Student: The target is a CUE domain-containing protein from an unclassified Haloarcula: MGGCDQYSDDEEARSGWTSDEQEIAKLVEEFISADEIPPEIAAEVEKLHDSGHPHQALELLLRSLD

The starting minibinder is: SAEARARRRLYILSLMLRLIRATKKYIKKHPEHAESLERLVRKTARRIVRQAKRLLKKVKGMPELAKEVRELRREARKAMN

All structures and binding outcomes here come from computation, not experiments.

What do binder substitutions I12L, R18F and T44V do together?

Tutor: On the target, I12 touches E36, T44 grazes L62, and R18 meets L27 and forms salt bridges with E23 and E30. The variant is predicted to be severely damaging. F18 only brushes target L27. Losing the salt bridges probably hurts, though no substitution is isolated.

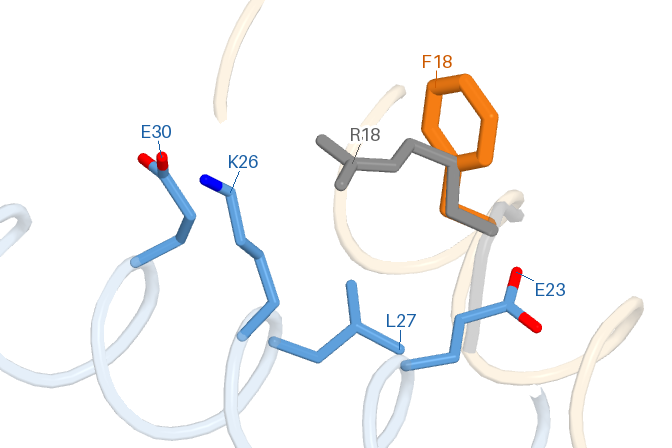
R18F near target E23, L27 and E30, with the old side chain gray, the new orange and target residues blue. In every panel, a dashed line is a polar contact in that particular model; only those that persist from model to model count as bonds in the text.

Student: What about H33F, L40Q and A66R?

Tutor: H33 touches target H55, L40 meets target E59, L62 and R63, and A66 has no steady partner. Predicted binding is about unchanged. F33 keeps its contact and Q40 loses only target E59, perhaps preserving enough packing.

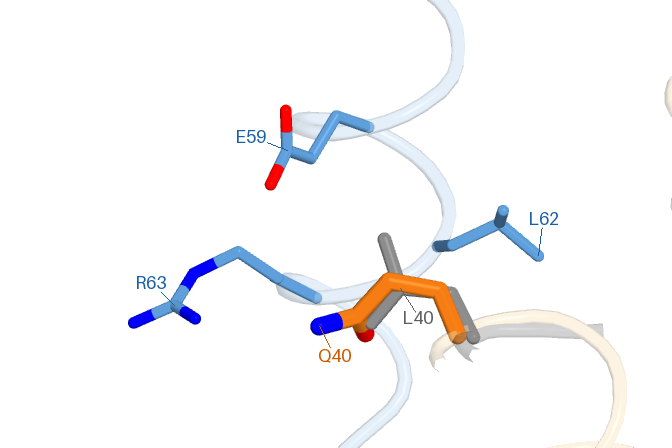
L40Q beside target E59, L62 and R63.

Student: And A22V?

Tutor: A22 skims target D20, E23 and I24. Valine is predicted to be tolerated, without gain. It rests against target E23 and L27, but binder S36 loses its hydrogen bond to target E59, possibly offsetting that.

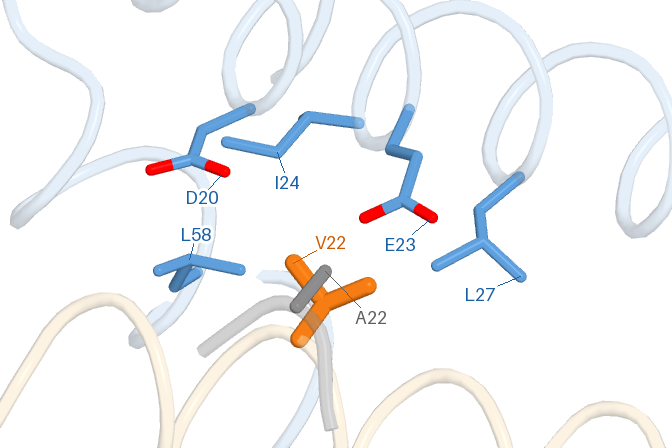
A22V near target E23 and L27.

Student: How does K29F fare?

Tutor: K29 forms a salt bridge with target D20. The modelled interface holds level. F29 hardly reaches that aspartate, but binder K25 takes over the bridge, which may compensate.

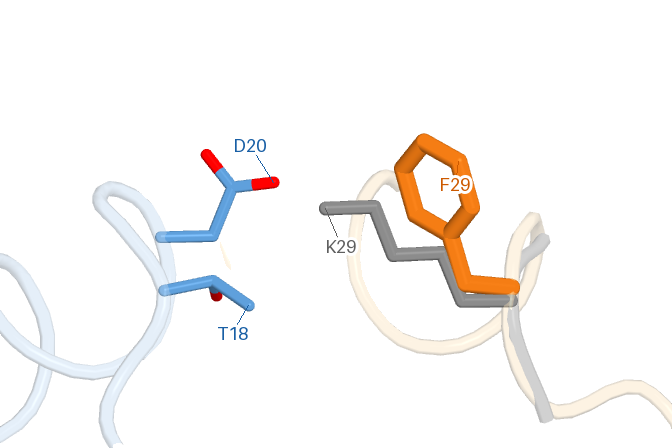
K29F beside target T18 and D20.

Student: What of S14R, M16R and R42K?

Tutor: Only M16 has a steady contact, target F31. This variant is predicted to improve binding and becomes the running best. R16 touches target F31 and L65 and pairs with target E36, while binder K25 bridges to target D20. R14 and K42 make no steady contact, so R16 is the likeliest contributor: arginine offers a hydrocarbon stem for nonpolar neighbours and a positive tip for the acid.

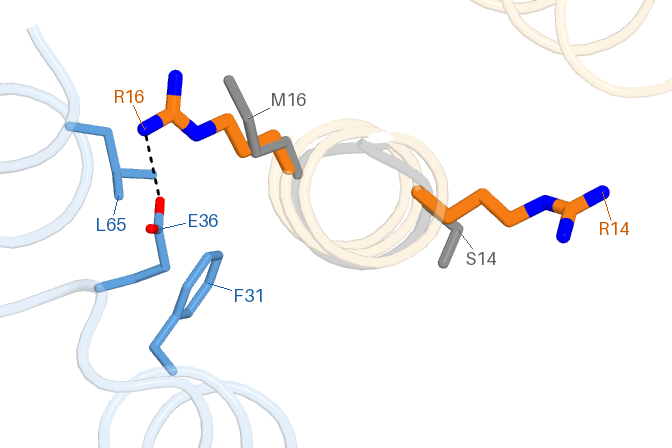
M16R and S14R with target F31, E36 and L65.

Student: On that background, R8S, R16F and L40M?

Tutor: R8 hydrogen-bonds to the target's A34 backbone, R16 pairs with its E36, and L40 lies against its E59, L62 and R63. The modelled interface deteriorates sharply. S8 loses contact, F16 keeps the packing without the salt bridge, and M40 shifts to target D66. Any of these could contribute.

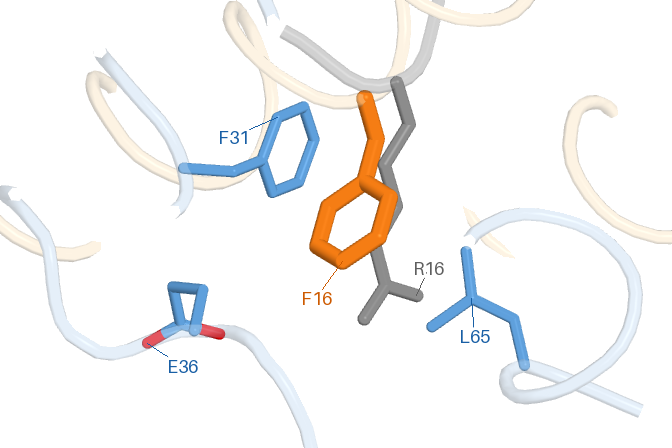
R16F beside target F31, E36 and L65.

Student: And R8Q alone?

Tutor: It replaces the arginine bonded to target A34. Predicted binding stays similar. Q8 only grazes that residue, so the hydrogen bond seems dispensable.

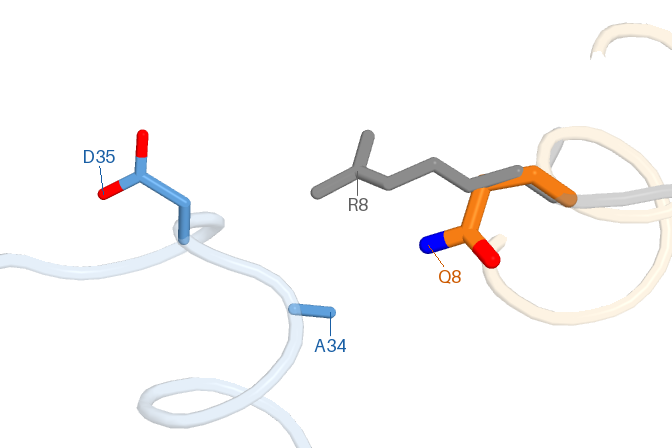
R8Q near target A34 and D35.

Student: What about R16I, T23W and L37F?

Tutor: On the target, R16 engages F31, E36 and L65, T23 skims L58 and L62, and L37 meets L58 and E59. The combination is predicted to impair binding greatly. W23 gains packing on target L58, E59 and L62, but I16 cannot form a salt bridge and F37 loses steady contact. Those losses may outweigh the gain.

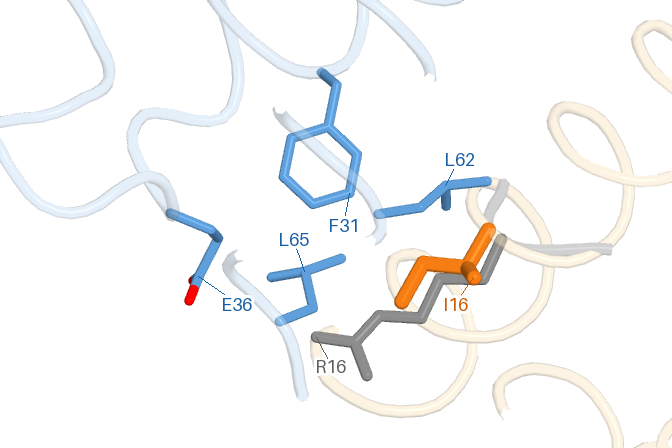
R16I among target F31, E36 and L65.

Student: What does R47T do?

Tutor: R47 rests against target D66. The substitution is predicted to be neutral. T47 scarcely reaches that residue, suggesting a minor contact.

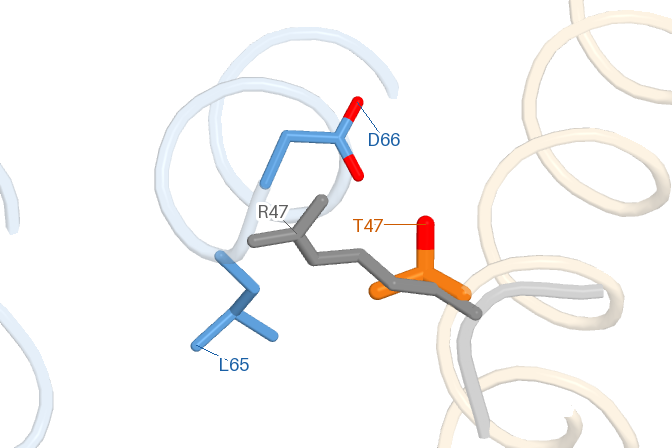
R47T near target L65 and D66.

Student: And R16K, H33K and V41I?

Tutor: R16 pairs with target E36, H33 touches target H55, and V41 brushes target L62. This variant is predicted to diminish binding. K16 stays positive but loses the bridge, K33 pairs with target E59, and binder R18 loses target E23. Lysine may not replace arginine here, but K33 could equally be responsible.

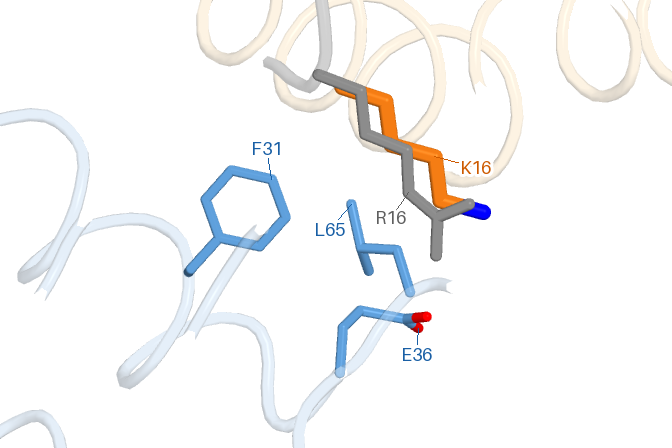
R16K beside target F31, E36 and L65.

Student: What happens with L19N?

Tutor: L19 sits among target L27, F31, L61 and L62. Asparagine is predicted to be highly damaging, and no reliable bound arrangement emerges. A polar amide probably cannot replace leucine in this hydrophobic patch, where it would shed water without finding hydrogen-bond partners.

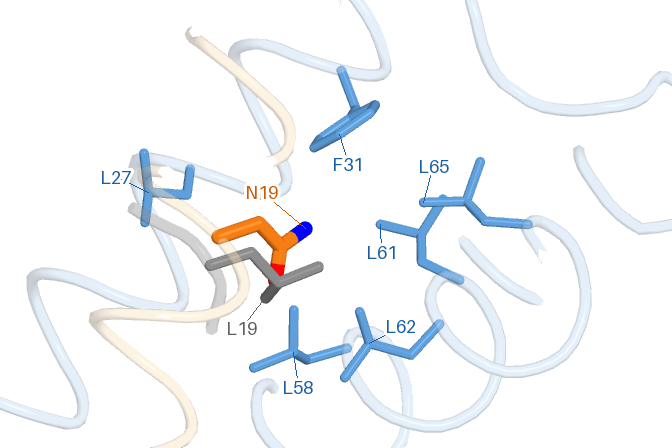
L19N amid target L27, F31, L61 and L62.

Student: And Y11N?

Tutor: Y11 hydrogen-bonds to target E30. The substitution is predicted to be tolerated, with little change. N11 has no steady contact and binder R8 loses its bond too, so both bonds appear expendable.

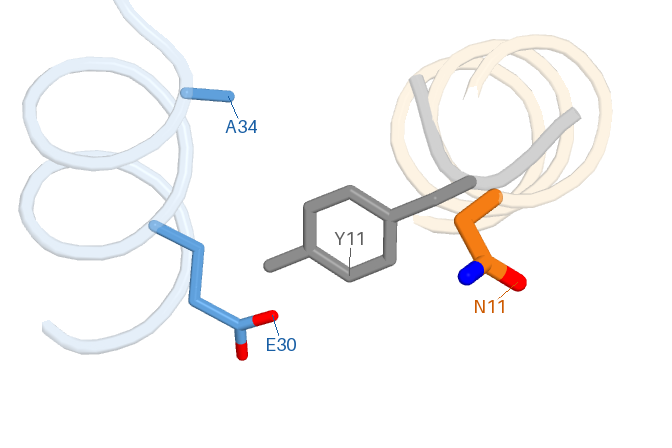
Y11N near target E30 and A34.

Student: How about R16M, H33L and S36R?

Tutor: On the target, R16 engages F31, E36 and L65, H33 touches H55, and S36 hydrogen-bonds to E59. The modelled interface deteriorates. L33 keeps its contact and R36 forms a salt bridge with target E59, but M16 retains only target F31. That again suggests R16 matters, without isolating it.

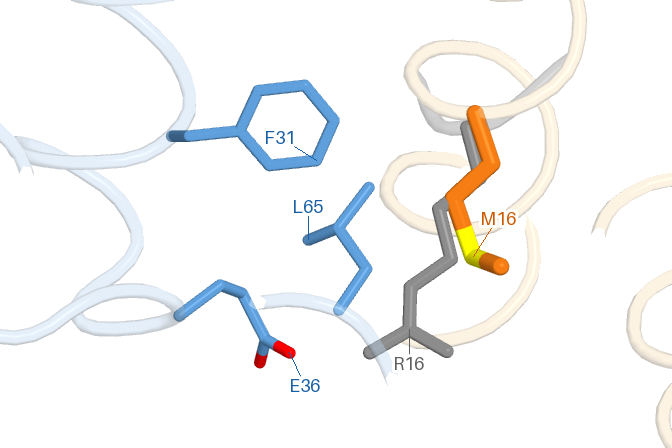
R16M beside target F31, E36 and L65.

Student: What about K29Y?

Tutor: K29 pairs with target D20. Predicted binding hardly moves. Y29 merely brushes the aspartate, which binder K25 still bridges, perhaps making a second lysine redundant.

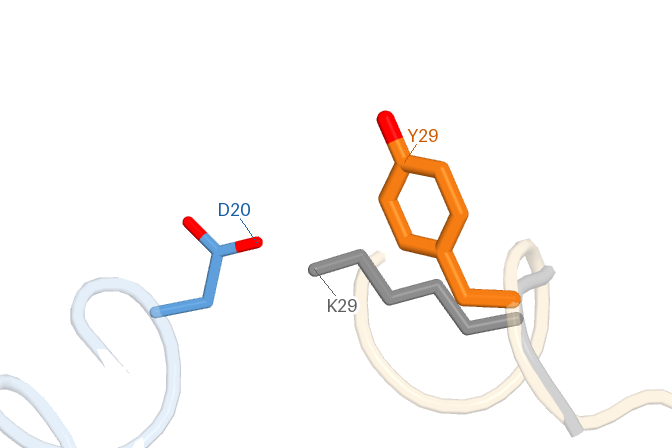
K29Y beside target D20.

Student: And I12V?

Tutor: I12 leans on target E36. The modelled interface fares about the same. Valine keeps the contact, so the extra carbon seems unnecessary.

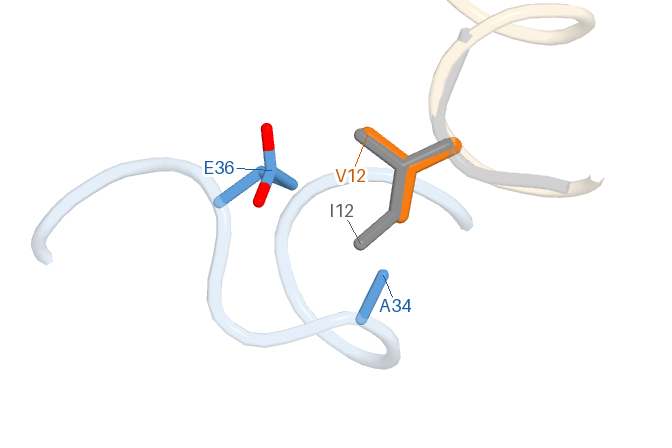
I12V near target A34 and E36.

Student: What does H33S do?

Tutor: H33, in the binder's loop, touches target H55. Serine is predicted to boost binding and joins the running best. S33 scarcely reaches that histidine, while binder T23 now meets target L62 and binder R18 is no longer close to the like-charged target K26. A small loop residue may let the helices settle better, though its own contacts do not explain the gain.

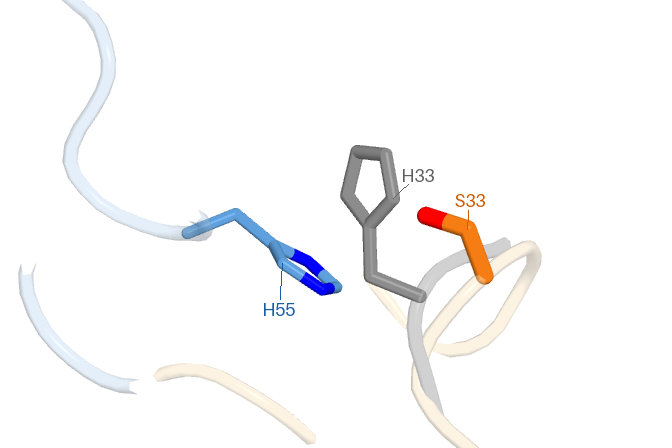
H33S beside target H55.

Student: And S33K from there?

Tutor: S33 only skims target H55. Lysine is predicted to impair binding. It forms a salt bridge with target E59, and other pairs appear, but binder R18, Y26 and L37 lose target E23, P54 and H55, respectively. The new bridge may pull the binder into a poorer position.

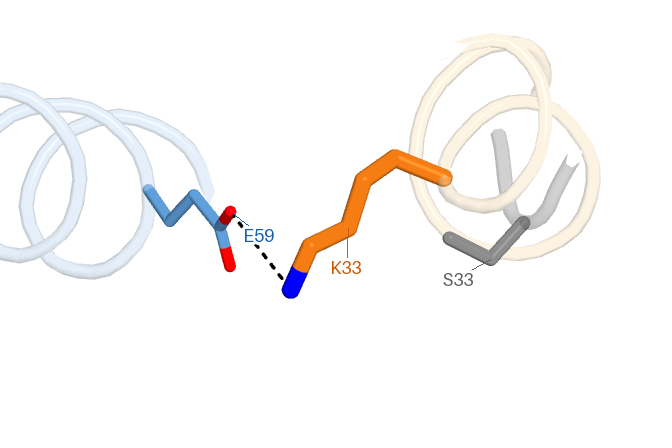
S33K near target E59, with the old binder laid onto the new pose.

Student: What about L40T?

Tutor: L40 lies against target E59, L62 and R63. The substitution is predicted to be damaging. T40 keeps only target L62, which binder T23 loses. Since the longer glutamine is tolerated in an earlier combination, reach may matter more than hydrophobicity.

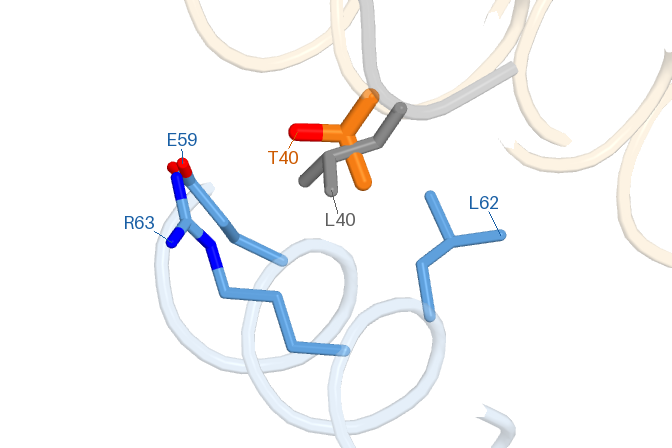
L40T beside target E59, L62 and R63.

Student: Which design is best overall?

Tutor: The one carrying S14R, M16R, H33S and R42K, with a confidently modelled interface and far better predicted binding than the start: SAEARARRRLYILRLRLRLIRATKKYIKKHPESAESLERLVKKTARRIVRQAKRLLKKVKGMPELAKEVRELRREARKAMN

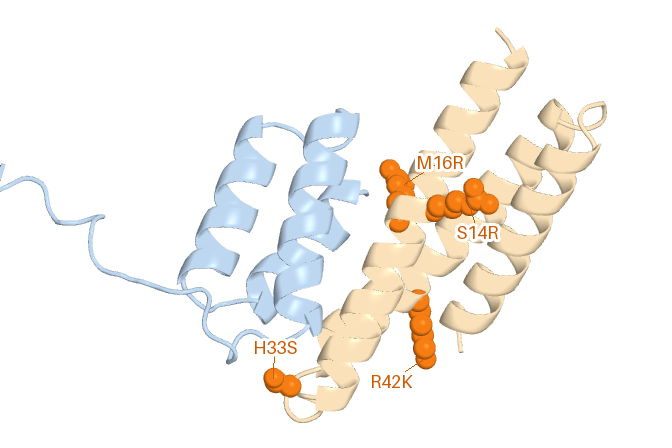
The final complex, with the target pale blue, the binder pale orange and substituted side chains as orange spheres.

Student: What does this target want from a binder?

Tutor: The predictions favor a hydrophobic centre flanked by positive charges. Binder L15 and L19 cover the patch around target L27 and F31, with the clearest evidence for L19. Binder Y26, L37 and a long side chain at 40 extend the packing along the target helix bearing L58 and L62. Arginines at binder positions 16 and 18 pair with target E36, E23 and E30, though their support comes from combined substitutions. Serine is favored at loop position 33, while binder positions 8, 11, 12, 22, 29 and 47 accept the single substitutions tried.

In the binder, the predictions argue against a polar residue at 19, threonine at 40, lysine at 33 and, less certainly, replacing R16 or R18. An added salt bridge is no sure gain if it costs existing contacts.